Researcher: The target is dihydrofolate reductase from Bacteroidales.

Target sequence: MSAVPVISLIAAVATDGAIGKDNTMPWHISDDLKYFKRVTYGKSVIMGRKTWESLGSKPLPGRDNIIISRTLSIPTPQTSRVHYVRSLESALDLARTIALETGQNEIFVIGGGNIYRQAMEKASRIYLTRVYTSVPEAEIFFPDIDPEKWHIVTRSGVAMDEKSGLNYEFLIYEC

Starting minibinder sequence: MSEKLRAIVDEMEDLIKKIDDDEELYLYLINYMNHVEKSLDEDEKKILQQFKSGNIESETAEEYAKRFYKLVEEN

Modelled complex:
């Protein structure tokens, strides 16, 4: 029986829920970027237009990049691994097709805030990097994680990023 | 040459020495550039916008940084 791929969110989230300010991450944590690559490599990654632009509109290598925008003029893609769609539903349909064709069992949603909110209702896993800091005047927040529905299945333990001095921890939630 | 643009070049050179993984380096550089853009004056922002419009999908993070160096030196 063919398995339906798991829909996973992945995000780095400050203590106060912040994920972004002015189209940038307010921190850099080397181990988090390595973790992001390791977890998502070879999978489809779904993102909104602002997240795509914050990546320089350059695809993450080794992944099918699916960009959701209702207003973006659809440019001619430069490679076969960049896909433009108008809705989360279309993004998920495409990602499921790719997963079935390639034998993958997981799809990643990588932001931003609006896309996370929509996807929360459909996801069954959250890869959350808790960054133990607060971001005054943050503009973009990760949706509330309902503790009645979601439970932590994995914790890495707190580590410190030497360059920034920030403490962080990798958590995996499932529902 | 703008003092701020030179400082960006210097930081990029430091990051290239410290980060071996191409994707990690690229993501660091792009986030850094997005962050520092806010402190640039209008002339400096025009140079940065010119740089962004020349995006090369297949370039490595090191090639990305070198392209910025050349643009800054030319202005």
């Amino acid at each position: 029986m063919s398995a339906v791929p798991v829909i996973s969110l992945i995000a780095a989230v400050a203590t106060d829920g912040a994920i972004g300010k002015d189209n940038t991450m307010p921190w850099h944590i080397s181990d988090d970027l390595k973790y992001f690559k390791r977890v998502t490599y070879g999978k489809s990654v779904i993102m909104g237009r602002k997240t795509w632009e914050s990546l320089g509109s350059k695809p993450l290598p080794g992944r099918d990049n699916i960009i959701i925008s209702r207003t973006l003029s659809i440019p001619t893609p430069q490679t076969s691994r960049v896909h433009y769609v108008r809705s989360l539903e279309s993004a998920l349909d495409l990602a499921r097709t790719i997963a079935l064709e390639t034998g993958q069992n997981e799809i990643f949603v990588i932001g931003g805030g609006n896309i996370y909110r929509q996807a929360m209702e459909k996801a069954s896993r959250i890869y959350l990097t808790r960054v133990y800091t607060s971001v005054p005047e943050a503009e973009i927040f990760f949706p509330d994680i309902d503790p009645e529905k979601w439970h932590i299945v994995t914790r890495s333990g707190v580590a410190m990023d030497e360059k920034s001095g920030l403490n962080y921890e990798f958590l995996i939630y499932e529902c | 040459m703008s003092e701020k643009l030179r400082a960006i070049v210097d930081e990029m050179e430091d990051l290239i020495k410290k980060i071996d993984d191409d994707e990690e380096l690229y993501l660091y550089l792009i986030n850094y550039m997005n962050h520092v853009e806010k402190s640039l004056d209008e002339d400096e922002k025009k140079i940065l916008q010119q740089f962004k419009s020349g995006n090369i999908e297949s370039e490595t993070a090191e090639e990305y940084a070198k392209r910025f160096y050349k643009l800054v030196e030319e202005n």

Modeller: All structures and effects on binding here are computed, not measured.

Researcher: What does p.Glu24Tyr + p.Asn55Trp + p.Glu59Trp do to the binder?

Modeller: It is expected to hurt badly. In binder helix 2, Tyr24 still lies against target Leu33 and Lys34 but lacks the glutamate's hydrogen bond to Ser30. The tryptophans, in helix 3 and the following loop, only graze target Lys58, and position 59 loses its backbone hydrogen bond to that residue. The added bulk apparently fails to repay the lost polar contacts.

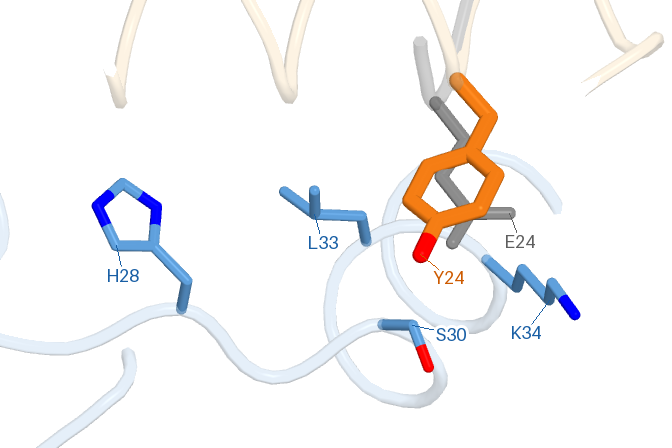
Close-up of p.Glu24Tyr, with the old side chain gray, the new one orange and target His28, Ser30, Leu33 and Lys34 blue. Each close-up shows one of several predicted models, with close polar atoms joined by dashes; the text goes by what most predictions agree on, which may be fewer bonds.

Researcher: And p.Asn31Trp + p.Asn55Tyr + p.Glu57Phe?

Modeller: That variant ranks lower than the parent sequence. Trp31 in helix 2 keeps a hydrogen bond to the target's Met25 backbone and adds one to that of Trp27. However, Phe57 loses the bond to target Thr79, Tyr55 makes little contact, and binder Tyr26 and Asn34 release the backbone of target Leu55 and Ser54. Those losses may outweigh the local gain.

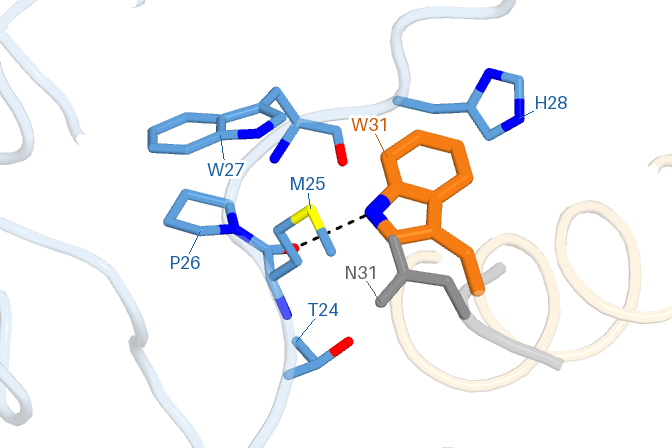
The p.Asn31Trp substitution beside target Met25, Trp27 and His28.

Researcher: How does p.Glu23Ile fare alone?

Modeller: Predicted affinity is far lower. Binder Glu23, in helix 2, rests against target Lys37 and forms a salt bridge with Arg63. With isoleucine there, the binder cannot be placed reliably, which suggests that this charge pair anchors it.

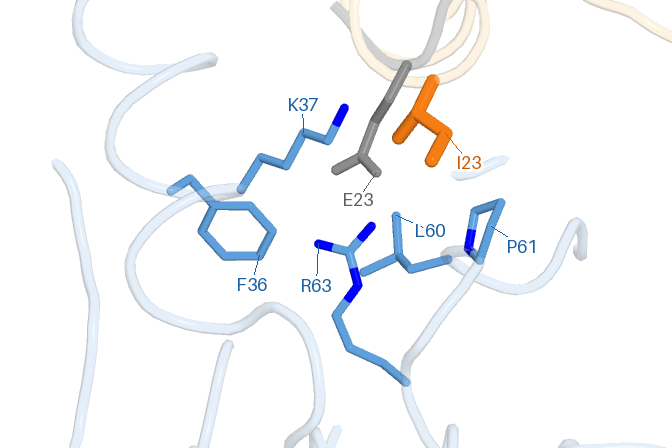
The p.Glu23Ile substitution with target Phe36, Lys37 and Arg63.

Researcher: What about p.Asp21Asn + p.Tyr28Met + p.Ile30Val?

Modeller: Together they are predicted to destabilize the complex. Neutralizing the binder's loop residue Asp21 removes its salt bridge to target Lys37. In helix 2, Met28 stays against target His28 but exchanges Lys163 for Leu33, while the shorter Val30 reaches target Leu55 but no longer Gly56. This variant cannot separate the three effects.

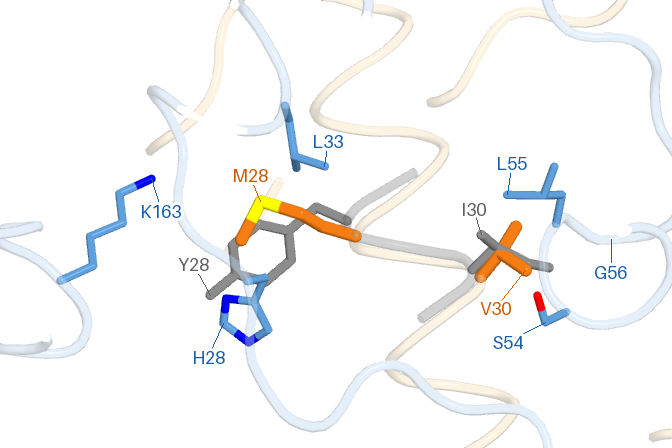
View of p.Tyr28Met + p.Ile30Val with target His28, Leu33, Leu55 and Gly56.

Researcher: What happens with p.Tyr64Phe, in helix 4?

Modeller: It ranks higher and becomes the parent sequence, so Phe64 is carried forward. The substitution removes a hydroxyl, but neither ring makes lasting contact with the target, and binder Asn31 even loses its hydrogen bond to the target's Met25 backbone. The contacts do not explain the gain.

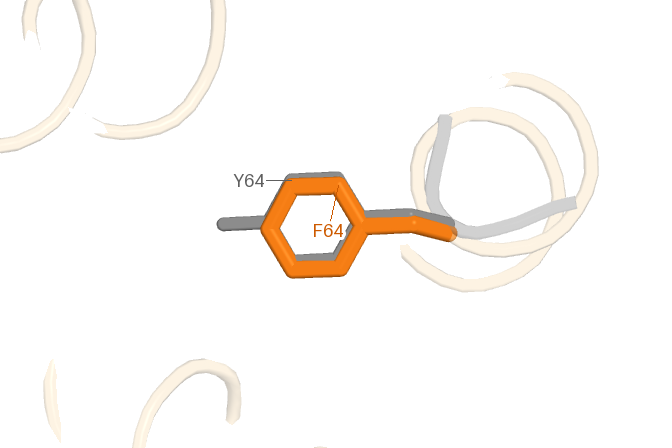
The p.Tyr64Phe substitution, with no target residue close enough to draw.

Researcher: On that background, what of p.Tyr26Trp + p.Ile30Pro + p.Glu57Met?

Modeller: By the model, it is much less likely to bind, and no dependable binding arrangement emerges. In the parent sequence, Tyr26 hydrogen-bonds to the target's Leu55 backbone, Ile30 covers target Leu55 and Gly56, and Glu57 bonds to target Thr79. Proline lacks the backbone hydrogen that a helix needs and could distort helix 2, though its effect is not isolated.

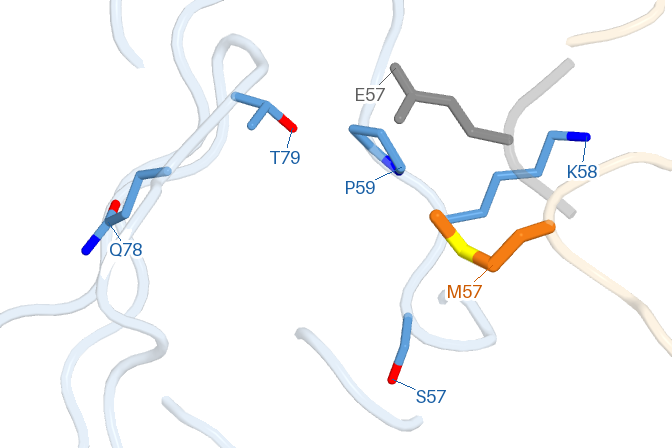
The p.Glu57Met substitution near target Lys58, Pro59 and Thr79.

Researcher: How does p.Asn55Leu + p.Glu57Pro + p.Glu59Asp compare?

Modeller: It ranks about level, and the parent sequence stays. Leu55 gives up the asparagine's hydrogen bond to target Gly56 but bonds to Lys58 through its own backbone. Pro57 meets target Lys58 and Pro61 instead of Pro59 and Thr79, while Asp59 disengages. This stretch of the binder seems able to trade one set of contacts for another.

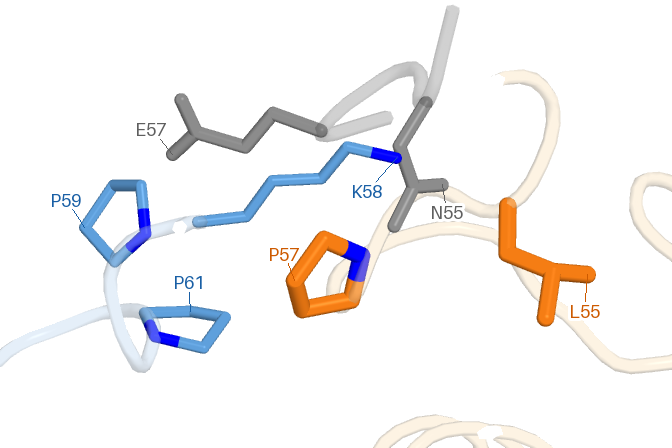
View of p.Asn55Leu + p.Glu57Pro by target Lys58, Pro59 and Pro61, with the old binder overlaid on the new pose.

Researcher: What does p.Leu27Phe do in helix 2?

Modeller: It is expected to hurt. Binder Leu27 sits against target Leu33 and Leu60, and phenylalanine also reaches Phe36 and Leu55 in that hydrophobic patch. Yet binder Glu24 loses touch with target Lys34, and binder Asn34 with target Thr24. The larger ring may fit only by shifting the rest of the helix.

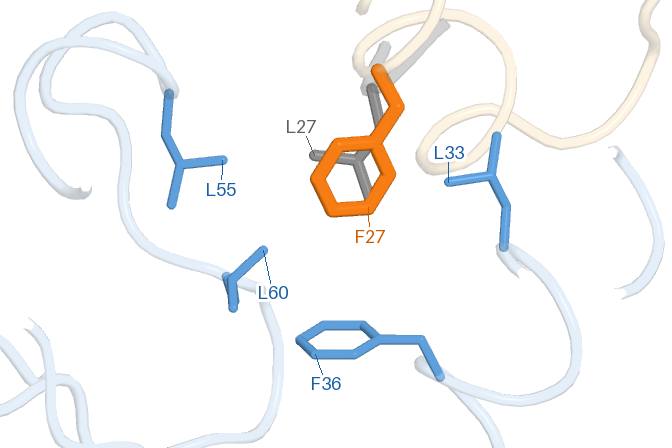
The p.Leu27Phe substitution among target Leu33, Phe36, Leu55 and Leu60.

Researcher: And p.Ile30His + p.Asn55Tyr + p.Glu57Leu?

Modeller: This variant ranks far lower. His30 keeps contact with target Leu55 but not Gly56, Tyr55 loses the hydrogen bond to that same glycine, and Leu57 touches target Pro61 instead of bonding to Thr79. Binder Glu59 also loses its backbone bond to target Lys58. A looser hold along this target loop is a plausible cause.

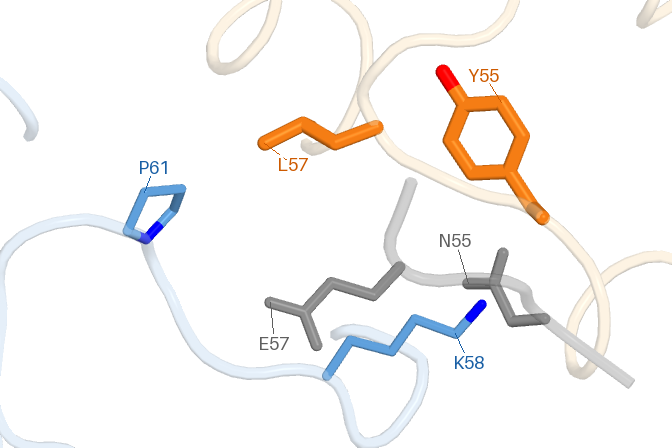
View of p.Asn55Tyr + p.Glu57Leu by target Lys58 and Pro61, with the old binder overlaid on the new pose.

Researcher: What comes of p.Glu24Asp + p.Tyr28Trp + p.Tyr32Gln, all in helix 2?

Modeller: Predicted affinity is lower. Asp24 hydrogen-bonds to target His28 and Ser30, but the shorter side chain no longer lies along Leu33 and Lys34. Trp28 retains target His28 while losing Leu33, Gln32 makes no persistent contact, and binder Leu27 parts from target Leu60. The extra hydrogen bonding seems insufficient to replace that packing.

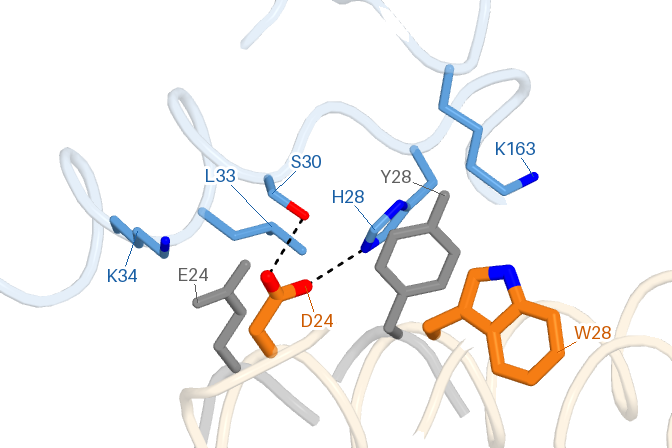
View of p.Glu24Asp + p.Tyr28Trp with target His28, Ser30, Leu33 and Lys34.

Researcher: How about p.Glu24Trp + p.Lys38Met + p.Glu57Lys?

Modeller: They are predicted to destabilize the complex severely. Trp24 preserves packing but loses the hydrogen bond to target Ser30, as tyrosine does. Met38 in helix 2 leaves target Asp22 for Thr24, and Lys57 finds no steady partner. Removing two acids may also suit this lysine-rich target surface poorly.

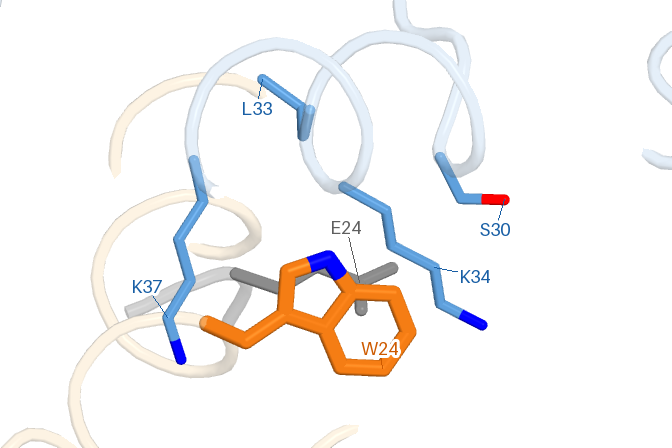
The p.Glu24Trp substitution beside target Ser30, Leu33, Lys34 and Lys37.

Researcher: What is the effect of p.Leu15Val, in helix 1?

Modeller: Predicted affinity is essentially unchanged, and valine is not retained. Binder Leu15 only brushes target Lys163, so there is probably little to lose when valine falls out of reach. Elsewhere, binder Glu24 gains a salt bridge to target Lys34, while binder Tyr28 slips off target Leu33.

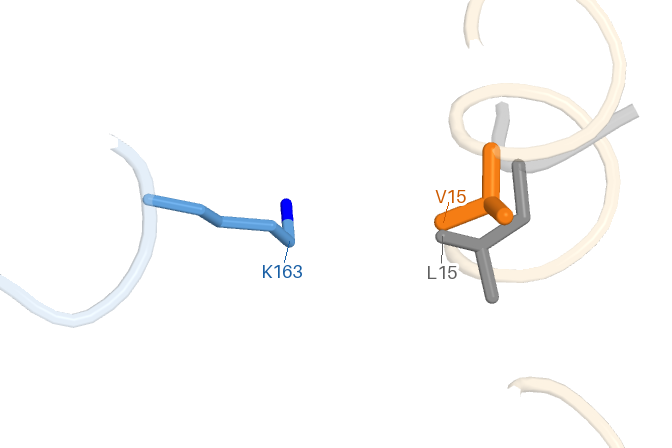
The p.Leu15Val substitution with target Lys163.

Researcher: And p.Asp21Asn by itself?

Modeller: It ranks lower. Asparagine is about the size of aspartate but uncharged, and the salt bridge to target Lys37 dwindles to a glancing contact. Since no other contact changes, the charge appears to be what matters.

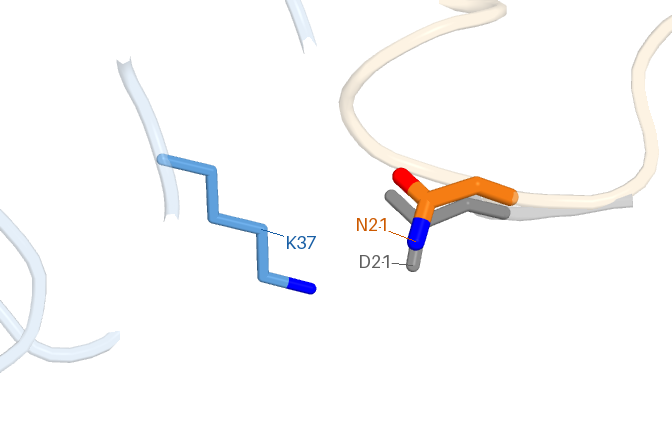
The p.Asp21Asn substitution with target Lys37.

Researcher: Where does p.Glu11Pro + p.Glu23Ser + p.Asn55Leu land?

Modeller: It is far less likely to bind, by the model, and its placement is uncertain. The substitutions remove binder Glu11's salt bridge to target Lys163 and binder Glu23's to target Arg63, and put a proline in helix 1. Leu55 also appears in a variant that ranks level, so the other two are likelier causes.

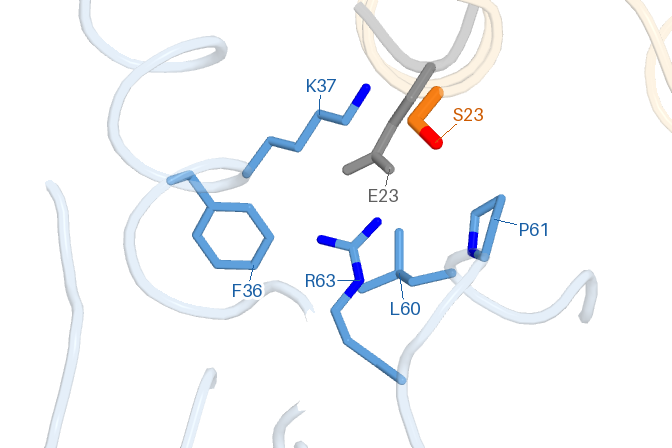
The p.Glu23Ser substitution near target Lys37, Pro61 and Arg63.

Researcher: What does p.Glu57His do?

Modeller: It is expected to make little difference, so Glu57 stays. Histidine keeps contact with target Pro59, adds Lys58, and replaces the hydrogen bond to target Thr79 with one to the Ser57 backbone. Neither the acid nor its original bond seems essential.

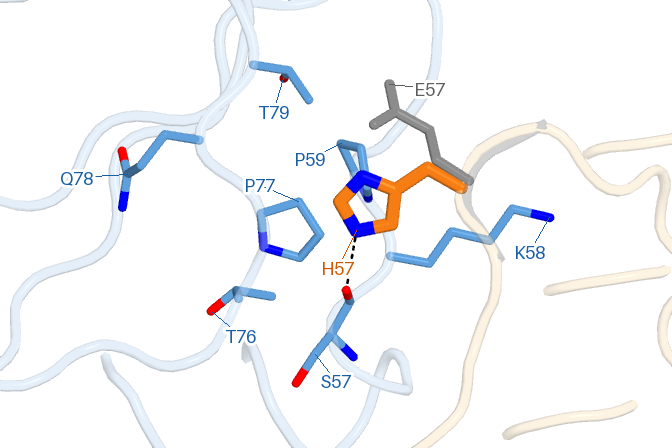
The p.Glu57His substitution among target Ser57, Lys58, Pro59 and Thr79.

Researcher: And p.Lys38Arg?

Modeller: The variant ranks alongside the parent sequence and is not adopted. Arginine loses the hydrogen bond to the target's Asp22 backbone but still leans on that residue. Either long, positive side chain apparently serves.

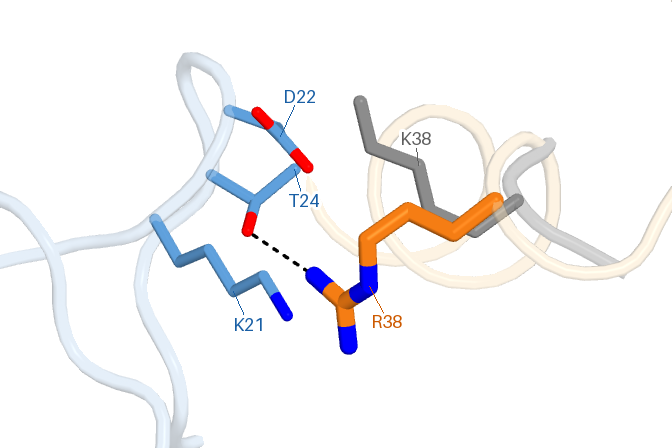
The p.Lys38Arg substitution beside target Lys21, Asp22 and Thr24.

Researcher: How does p.Lys18Leu + p.Glu23Asp + p.Ile30Val fare?

Modeller: Predicted affinity is much lower, with no trustworthy docked structure. Leu18 removes a helix 1 charge that may repel target Lys163, while the other substitutions shorten two interface side chains. Asp23 keeps its charge but may not reach target Arg63, which would fit the other variants at that position. Val30 and Leu18 could also contribute.

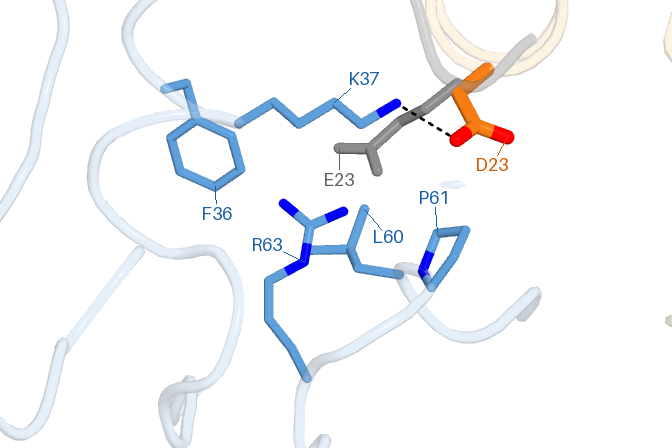
The p.Glu23Asp substitution with target Lys37, Leu60 and Arg63.

Researcher: What about p.Leu15Ala + p.Asn31Phe + p.Asn55Leu?

Modeller: That combination is expected to help, and all three are kept. Where binder Asn31 only skims target Met25, His28 and Leu33, Phe31 settles against target Leu55. The binder's own Leu55 loses the hydrogen bond to target Gly56, but binder Ile56 now packs there. The backbones of binder Ile56 and Ser58 bond to target Lys58, replacing the bond from binder Glu59, and Ala15 has no lasting contact. Hydrophobic packing and the rearranged backbone bonds may explain the gain, but no single substitution can take the credit.

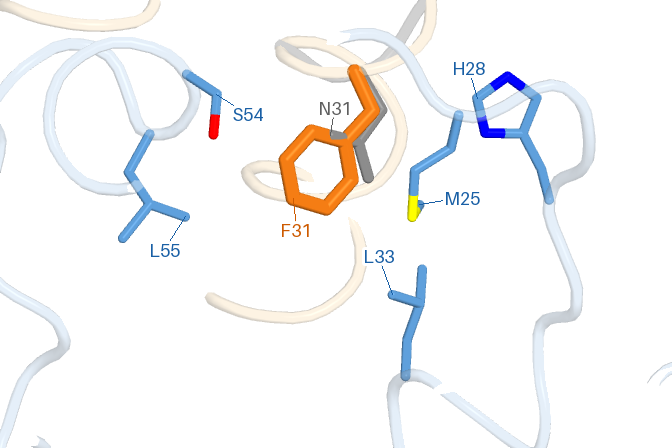
The p.Asn31Phe substitution among target Met25, His28, Leu33 and Leu55.

Researcher: Which design is best overall?

Modeller: The one carrying p.Leu15Ala + p.Asn31Phe + p.Asn55Leu + p.Tyr64Phe. It ranks far higher than the starting design, and its interface is predicted with confidence.

Final sequence: MSEKLRAIVDEMEDAIKKIDDDEELYLYLIFYMNHVEKSLDEDEKKILQQFKSGLIESETAEEFAKRFYKLVEEN

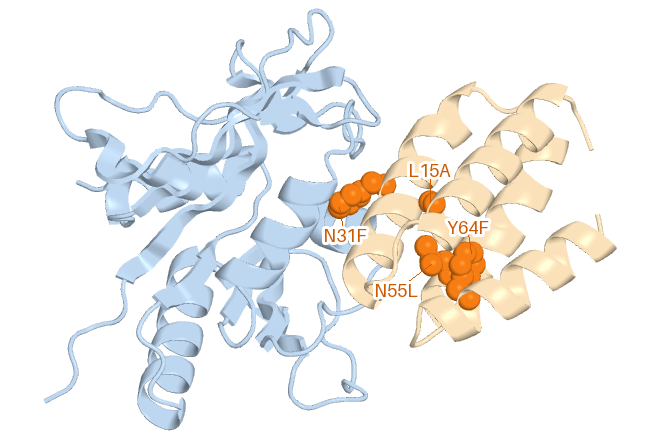
The whole final complex, with the target pale blue, the binder pale orange and side chains that differ from the start as orange spheres.

Researcher: So what does this target want from a binder?

Modeller: The predictions favor an interface built on helix 2, with acids around its start. Binder Glu23 pairs with target Arg63 and binder Asp21 with target Lys37, and single substitutions support both. Binder Glu24 combines a hydrogen bond to target Ser30 with packing, although its evidence comes only from combined substitutions.

Further along, they favor hydrophobic side chains of fitting size: Leu27 against target Leu33, Ile30 over target Gly56 and Phe31 on target Leu55, flanked by binder Tyr26 and Tyr28. Around the end of helix 3, backbone hydrogen bonds hold target Lys58, and binder positions 55 and 57 accept some variety. Binder Phe64 is preferred away from the interface.

The predictions argue against neutralizing or shortening those key acids and against enlarging binder Leu27. Variants with aromatics at binder position 24 or prolines in helices 1 and 2 also rank far lower, and a new contact offers no predicted benefit by itself when established ones are lost around it.